# Designing a minibinder against acylphosphatase

The target is an acylphosphatase from Alphaproteobacteria.

Target sequence: MPETAIHVYIEGRVQGVWFRGWTQKQAVKLGLSGWVRNLSDGRVEAVFAGEPAKVDTMLSLCRKGPPLARVDNITTSETDAPAGAGFETRPTT

Starting binder sequence: SSSNMSSSEKRKEVAKMEKMVEKVGKAGTEKEMLKYVSDAIKKAKKVFQSKDFDRDADNFLKALKDPKKSKEEKEIIRETFIPFMRSELKQFLQ

Co-folded model of the target and the binder:
Amino acid sequence: MPETAIHVYIEGRVQGVWFRGWTQKQAVKLGLSGWVRNLSDGRVEAVFAGEPAKVDTMLSLCRKGPPLARVDNITTSETDAPAGAGFETRPTT
Amino acid sequence: SSSNMSSSEKRKEVAKMEKMVEKVGKAGTEKEMLKYVSDAIKKAKKVFQSKDFDRDADNFLKALKDPKKSKEEKEIIRETFIPFMRSELKQFLQ
Repeated sequence: MPETAIHVYIEGRVQGVWFRGWTQKQAVKLGLSGWVRNLSDGRVEAVFAGEPAKVDTMLSLCRKGPPLARVDNITTSETDAPAGAGFETRPTT
Repeated sequence: SSSNMSSSEKRKEVAKMEKMVEKVGKAGTEKEMLKYVSDAIKKAKKVFQSKDFDRDADNFLKALKDPKKSKEEKEIIRETFIPFMRSELKQFLQ
């Protein structure tokens, strides 16, 4: 059972830089569940759910992002854990 | 078109592109690396037919060609391009 779930908005040059695929790869490696997607306004949105220390590690990784990204700001809030296991990419909305 | 490819055809194209990605990792000069990256992207665009891939791939190549980036920065970008391509190849087979 996940112990925490954090919703994030990621702002900057974060689309067209393999952010979603990179995020899924890191989250799976950390054993986190949740999802990531692009927003039509240029942001990346995600939910990370799991062990609090692993979620914190994931957020620290997102501050850097993949090498082509420039992350300007991350907004976080607590949320409910999403249904289902695993970490998925979702369609742009 | 790639949307109608059989599983056998997909595996054949993936095998070709895996060899191209290997060349990127083994390139001995920047000129060789840029040629191999460009060739891999060109083929992958034709095979994947994905606008998301095209945008990501174009930005990788643009960054590798950027004269304002250091050798160290470009090496990190090359090292990231490899797993980017392998992730896309894996997804294409699914």

All structures and binding effects described here are computer predictions, not measurements.

## Design 1: S87->Y

The starting binder is our first template, the best design so far on which each replacement is made. Its S87, in helix 4, only grazes the target's W18. Is S87->Y expected to strengthen binding to the target?

Prediction: Yes, it strengthens the modelled binding.

The tyrosine rests against the target's W18, G21 and Q24, and forms a hydrogen bond with Q24. Its ring probably covers surface that serine is too short to reach, helped by the lack of a side chain on G21. This design becomes the template.

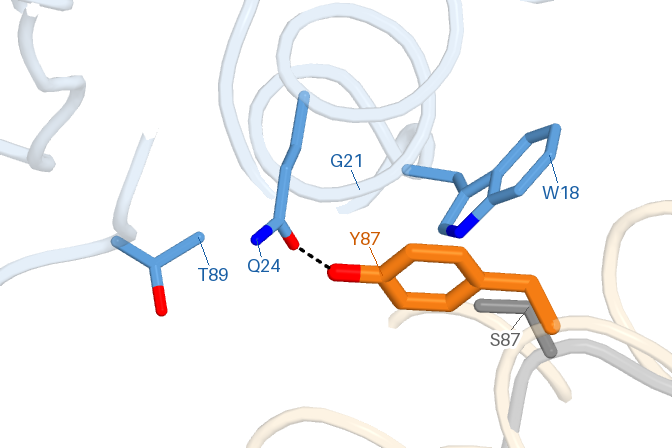
S87->Y, with the old side chain in gray, the new one in orange and target residues W18, G21, Q24 and T89 in blue. Dashes in these pictures mark polar contacts in a single prediction; the text follows the consensus of the predictions, so the two can differ.

## Design 2: Q91->H

One turn further along helix 4, the binder's Q91 lightly touches the target's Q24. Pick the word for the Q91->H design's predicted binding: stronger or weaker?

Prediction: Weaker.

Histidine makes the same marginal contact with Q24, so the contacts do not explain the decline. The template keeps Q91.

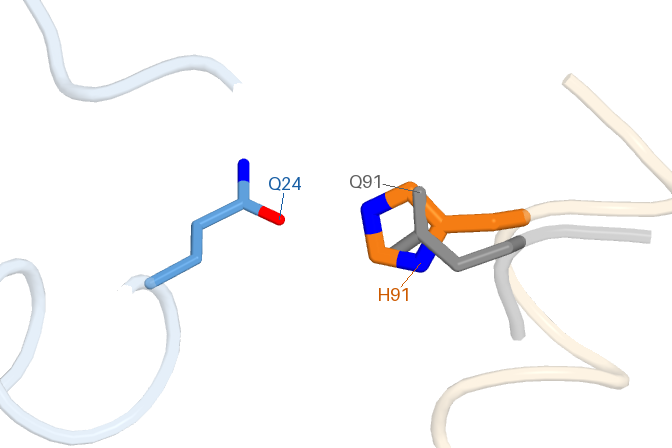
Q91->H beside the target's Q24.

## Design 3: F84->L

The binder's F84, in helix 4, lies against W18, a loop residue of the target. If the F84->L design were made, would it be expected to lose grip on the target?

Prediction: Yes, its modelled grip would loosen.

Leucine still meets W18 and also reaches the target's G21 and W22. Elsewhere, the binder's F53 meets W18, while its D52 and D56 gain hydrogen bonds to the target's T92 and G16 backbone, respectively. However, the binder's T80 and Y87 lose their packing against W18, and its F60 parts from the target's L68.

Swapping a flat ring for a branched side chain seems to rearrange the interface, with the new contacts failing to make up for those lost. F84 stays.

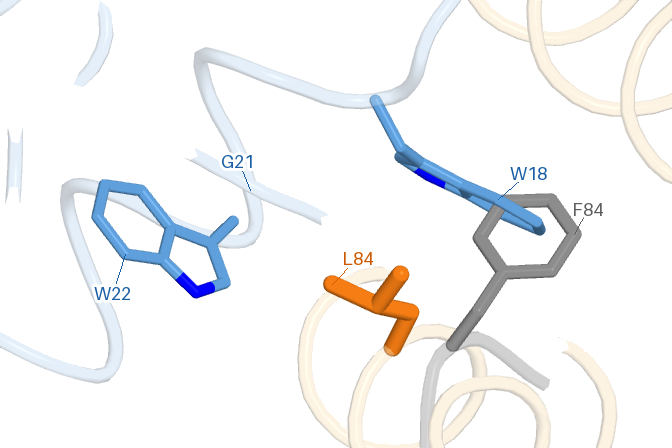
F84->L with target residues W18, G21 and W22.

## Design 4: F84->W

Tryptophan offers a larger ring system where the binder's F84 meets the target's W18. What outcome would you predict for F84->W on complex formation?

Prediction: Complex formation is predicted to be strongly disfavoured.

The binder cannot be placed reliably on the target, so there are no new contacts to interpret. One possibility is that the double ring is too bulky for a space that suits phenylalanine. The template is unchanged.

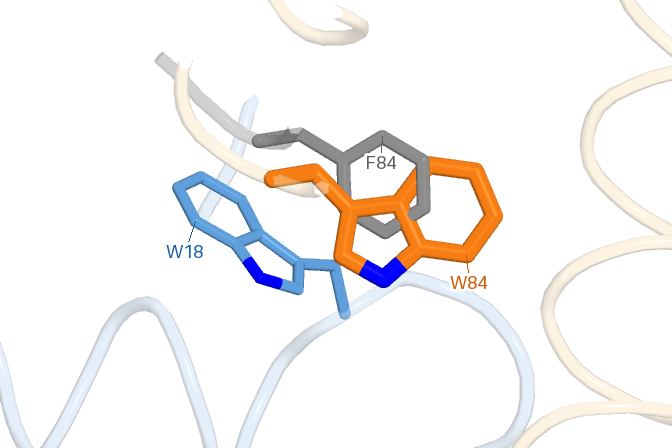
F84->W next to the target's W18.

## Design 5: F84->S

Serine puts a small polar group in place of the binder's F84 ring, which leans on the target's W18. Would you expect F84->S to hurt or help binding?

Prediction: It hurts the computed binding badly.

No dependable bound arrangement emerges. Serine presumably cannot supply the broad nonpolar surface that phenylalanine presents to W18, and the template keeps F84.

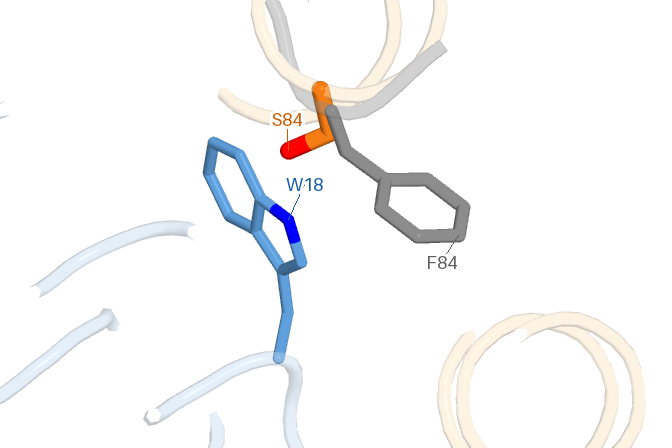
F84->S, overlaid on the template's pose, with the target's W18.

## Design 6: N59->D

In helix 3, the binder's N59 forms a hydrogen bond with the backbone of G16 in a target loop. In terms of predicted binding, is N59->D an improvement or a regression over the template?

Prediction: A large regression.

The binder's position on the target becomes uncertain. Aspartate is about the size of asparagine, but it is negatively charged and lacks the amide NH2. If N59 donates its hydrogen bond to a backbone carbonyl, aspartate would be unable to take over. N59 is retained.

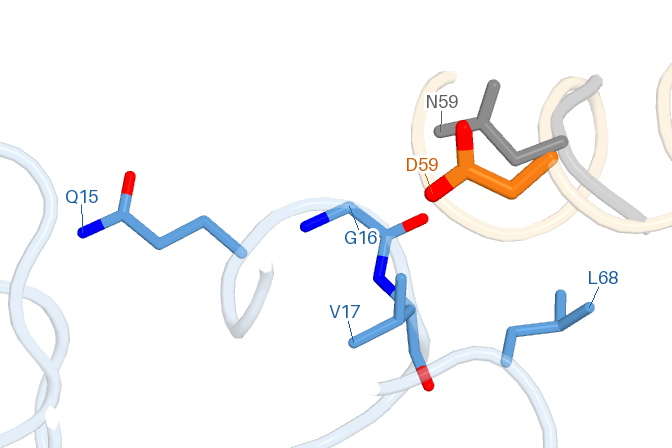
N59->D, overlaid on the template's pose, with target residues Q15, G16, V17 and L68.

## Design 7: N59->W

Tryptophan brings a large aromatic group to the spot where the binder's N59 bonds to the target's G16 backbone. Does N59->W strengthen the predicted binding?

Prediction: No, binding is expected to get much weaker.

The modelled complex is too uncertain to read contacts from. Tryptophan can donate a hydrogen bond, but its bulky, rigid ring probably cannot put the donor where asparagine does. The template keeps N59.

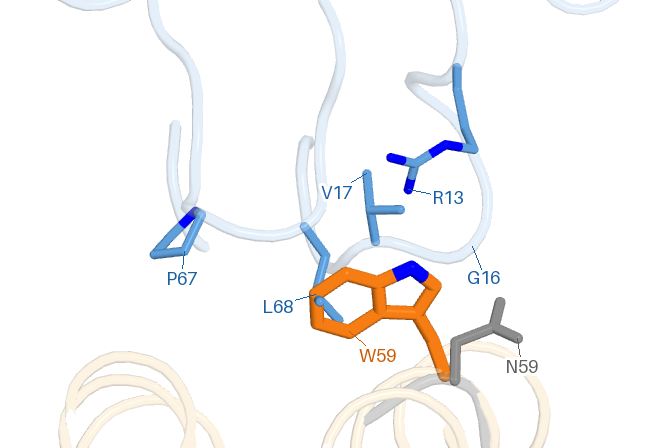
N59->W, overlaid on the template's pose, with target residues R13, G16, V17, P67 and L68.

## Design 8: D52->P

The binder's D52, in helix 3, lies against the target's helical residue R20 and forms a salt bridge with it. Which word fits the predicted binding of the D52->P design: stronger or weaker?

Prediction: Much weaker.

Proline only brushes R20 and has no charge to pair with it. It also lacks the backbone NH used in helical hydrogen bonds, so it may disturb helix 3. Either effect could contribute, and this design does not separate them. D52 stays.

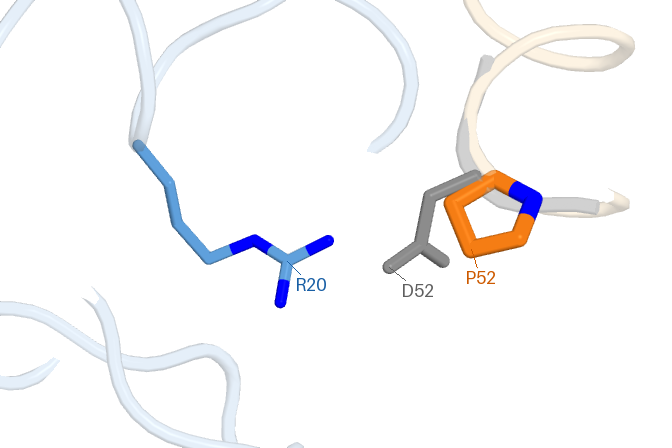
D52->P beside the target's R20.

## Design 9: E88->F

The binder's E88, in helix 4, has only glancing contact with the target's W18. If the E88->F design were made, would you expect it to lose grip on the target?

Prediction: No, its grip is expected to tighten.

Phenylalanine also just skims W18, so direct contacts do not account for the gain. An aromatic ring here might support nearby binder side chains, such as F84 one turn away. This design becomes the template, carrying Y87 and F88.

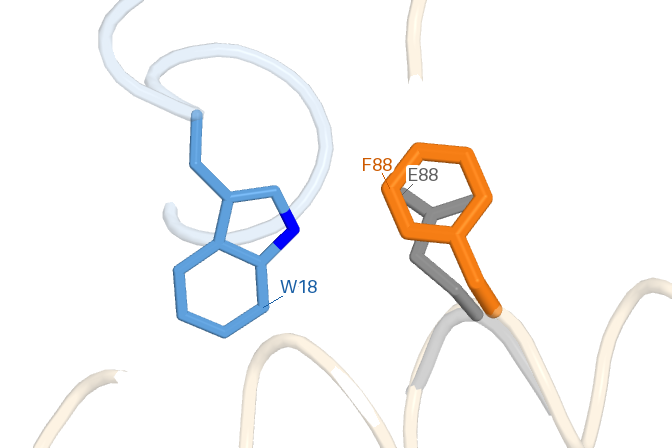
E88->F with the target's W18.

## Design 10: P83->E

The binder's P83 sits within helix 4 and makes faint contact with the target's W18 and K25. What do you predict P83->E does to complex formation?

Prediction: Complex formation is predicted to be favoured.

Glutamate settles against W18, and the binder's F60 now reaches W18 too. Removing a proline may let the helix adopt a more regular shape and close around the tryptophan. Although the target's K25 is positively charged, no salt bridge to it appears. The new template carries E83, Y87 and F88.

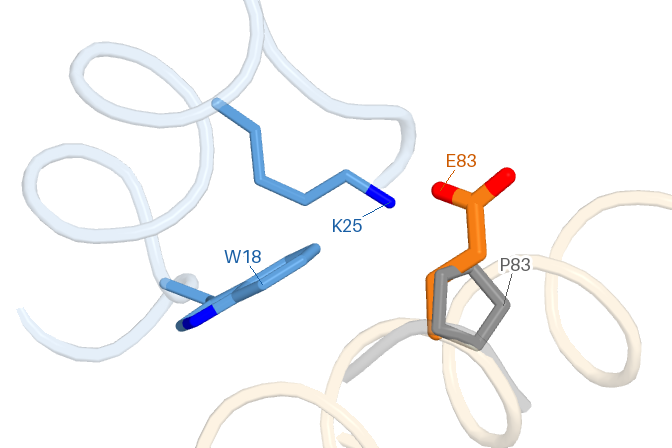
P83->E with target residues W18 and K25.

## Design 11: F88->W

The template's F88 lies at the fringe of the interface, just touching the target's W18. For predicted binding, is F88->W an improvement or a regression?

Prediction: Neither; it performs on par with the template.

Tryptophan's contact with W18 is equally light. This position seems to have room for either aromatic side chain, unlike binder position 84. With no clear gain, F88 stays.

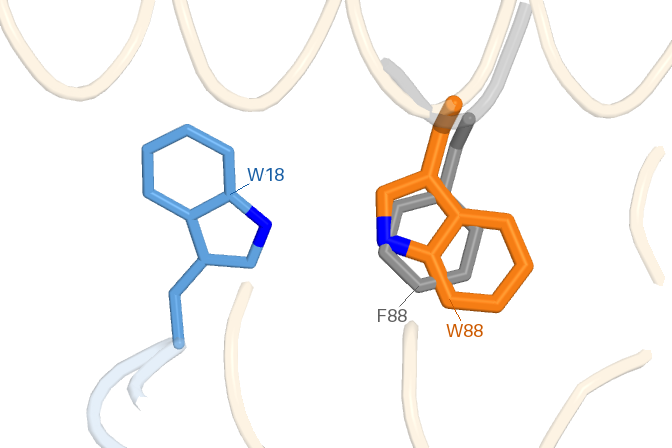
F88->W near the target's W18.

## Design 12: N59->Q

The binder's N59 uses its amide to bond with the target's G16 backbone, and glutamine carries the same group on a chain one carbon longer. Is N59->Q predicted to strengthen binding?

Prediction: No, the computed binding gets far weaker.

Glutamine loses the hydrogen bond and only grazes the target's G16 and L68. The binder's D56 also loses its hydrogen bond to the target's V17 backbone. Together with the aspartate and tryptophan designs, this suggests that the site needs both an amide and the reach of asparagine. N59 remains.

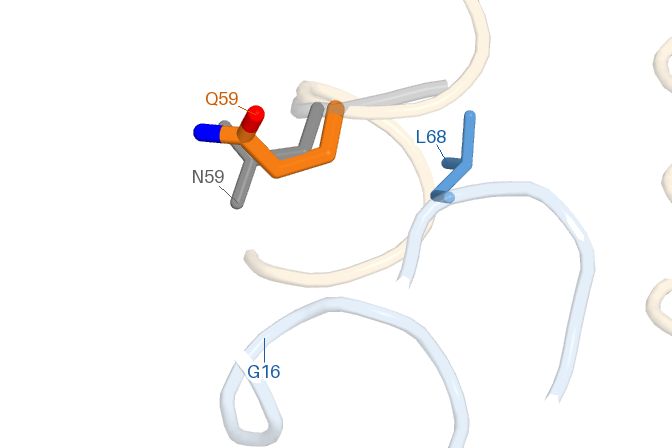
N59->Q with target residues G16 and L68.

## Design 13: Y87->W

In the template, Y87 covers the target's W18 and G21 and forms a hydrogen bond with its Q24. Choose the word for the Y87->W design's expected binding: stronger or weaker?

Prediction: Neither; about equal.

Tryptophan preserves these interactions and also reaches T89 on a target strand. Both residues offer a ring with a polar group, which may be all this site needs, since the added contact brings no clear benefit. The template keeps Y87.

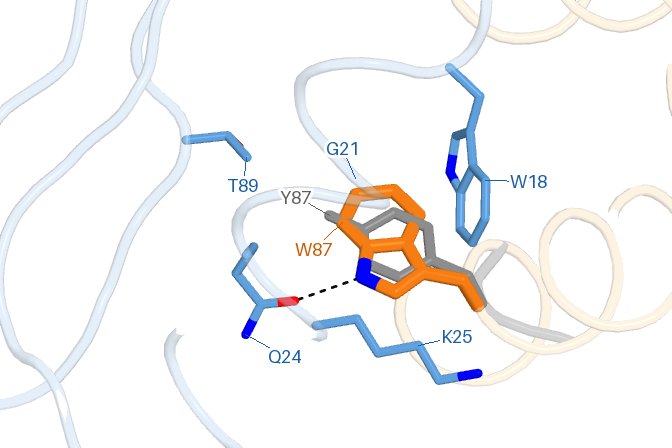
Y87->W with target residues W18, G21, Q24, K25 and T89.

## Design 14: I77->V

The binder's I77, in helix 4, nestles against L68 in a target loop. Would you say I77->V hurts or helps the predicted binding?

Prediction: Neither.

Valine is one carbon smaller but still rests on L68. A branched nonpolar side chain of either size appears sufficient here. I77 stays in the template.

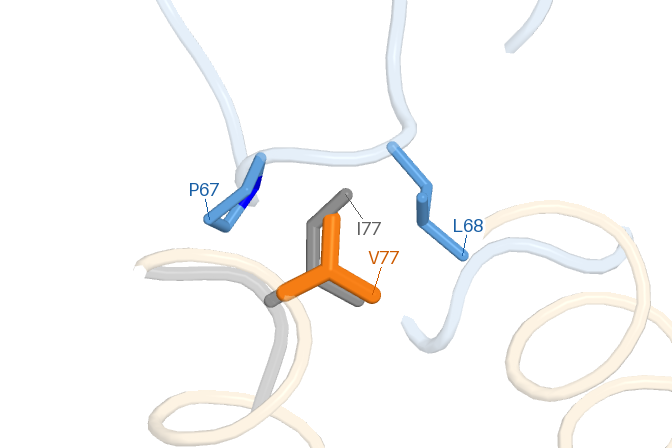
I77->V with target residues P67 and L68.

## Design 15: F84->Y

Tyrosine adds a hydroxyl to the binder's F84 ring, which sits against the target's W18. In terms of modelled binding, is F84->Y an improvement or a regression over the template?

Prediction: A regression.

The ring still meets W18, so the contacts alone do not reveal the cause. The hydroxyl may crowd the site or become buried without a partner, consistent with a space that fits phenylalanine closely. F84 is retained.

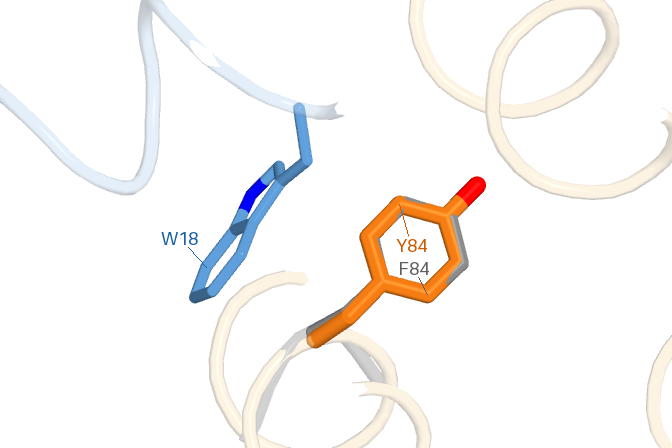
F84->Y beside the target's W18.

## Design 16: Y87->R

The binder's Y87 lies across the target's W18 and G21 and bonds with its Q24. Arginine is also long and able to form hydrogen bonds. Does Y87->R strengthen the computed binding?

Prediction: No, binding is predicted to get much weaker.

Arginine keeps the W18 contact and the Q24 hydrogen bond, but leaves G21 and lies against the target's K25. Elsewhere, the binder's D56 loses its bond to the target's V17 backbone. Plausible causes are the loss of a ring over G21 and the placing of a positive charge beside lysine. Y87 stays.

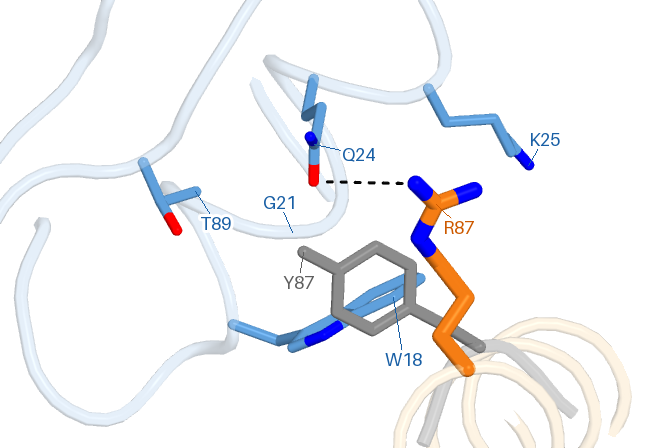
Y87->R with target residues W18, G21, Q24, K25 and T89.

## Design 17: F88->L

The binder's F88 only skims the target's W18, and leucine would keep the position nonpolar without a ring. If the F88->L design were made, would its predicted grip loosen?

Prediction: Yes, it is expected to loosen greatly.

Leucine makes no consistent contact with the target, though losing so light a touch hardly explains so large an effect. Phenylalanine and tryptophan fare alike while glutamate and leucine do worse, which suggests that an aromatic ring matters more than nonpolar character alone. The template keeps F88.

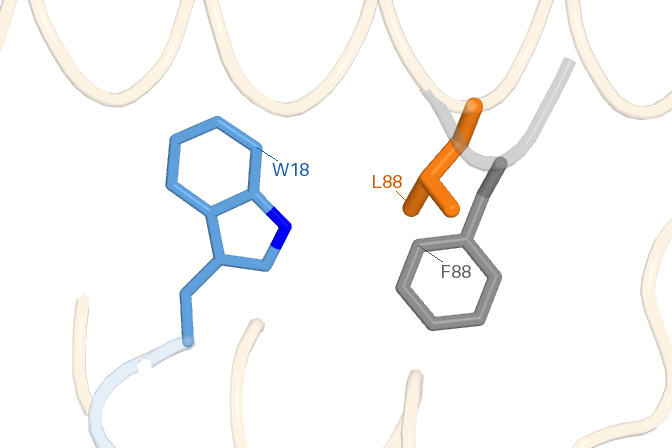
F88->L with the target's W18.

## Design 18: F84->V

Valine places a short, branched side chain where the binder's F84 presses on the target's W18. What outcome do you predict for F84->V on complex formation?

Prediction: Complex formation is predicted to be heavily disfavoured.

Valine still contacts W18, and the binder's A63 now meets the target's L68, but the binder's T80 loses its packing against W18. As with leucine, a smaller side chain seems to shift the fit around the tryptophan. Valine's lower preference for helices may add to the cost. F84 remains.

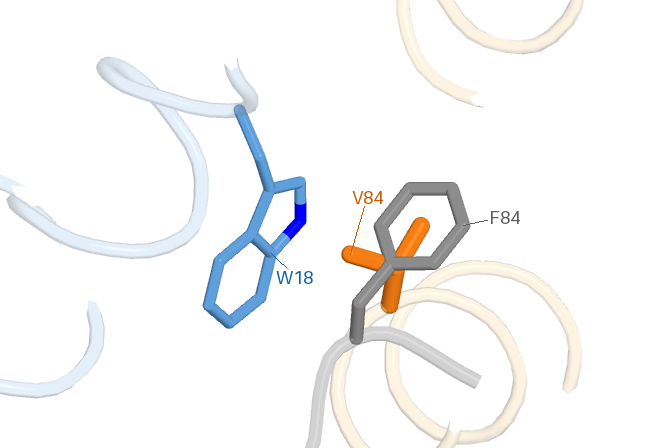
F84->V next to the target's W18.

## The best design: S87->Y, E88->F and P83->E

The best design carries these three replacements, all in helix 4. Its predicted binding is far better than that of the starting binder, and its interface is modelled with confidence.

Final binder sequence: SSSNMSSSEKRKEVAKMEKMVEKVGKAGTEKEMLKYVSDAIKKAKKVFQSKDFDRDADNFLKALKDPKKSKEEKEIIRETFIEFMRYFLKQFLQ

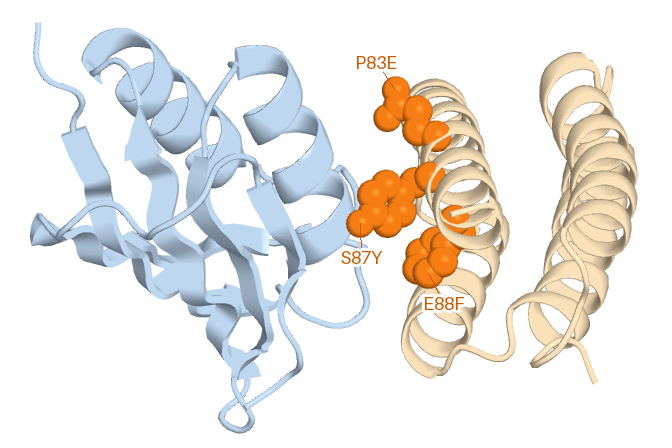
The whole final complex, with the target in pale blue, the binder in pale orange and the side chains that differ from the start as orange spheres.

## What this target wants from a binder

The predictions favour a binder that surrounds the target's W18, here with D56, F60, T80, E83, F84 and Y87. At binder position 84 they favour phenylalanine over every smaller, larger or more polar residue tried. Position 87 suits tyrosine or tryptophan, which can cover the target's G21 and bond with its Q24. Position 83 does better with glutamate than proline, and position 88 prefers an aromatic ring despite little direct contact.

Binder helix 3 supplies polar anchors. N59 bonds to the target's G16 backbone, D56 to the backbone of its V17 and W18, and D52 pairs with its R20. The predictions therefore favour keeping a short amide at 59 and an acidic side chain at 52. The target's nonpolar P67 and L68 are covered by the binder's F60, I76, I77 and T80, with valine serving about as well at 77.

On the binder, the predictions argue against proline at 52, aspartate or a longer side chain at 59, arginine at 87, leucine at 88 and histidine at 91. Above all, they favour preserving N59 and F84, where even chemically similar replacements weaken the modelled binding.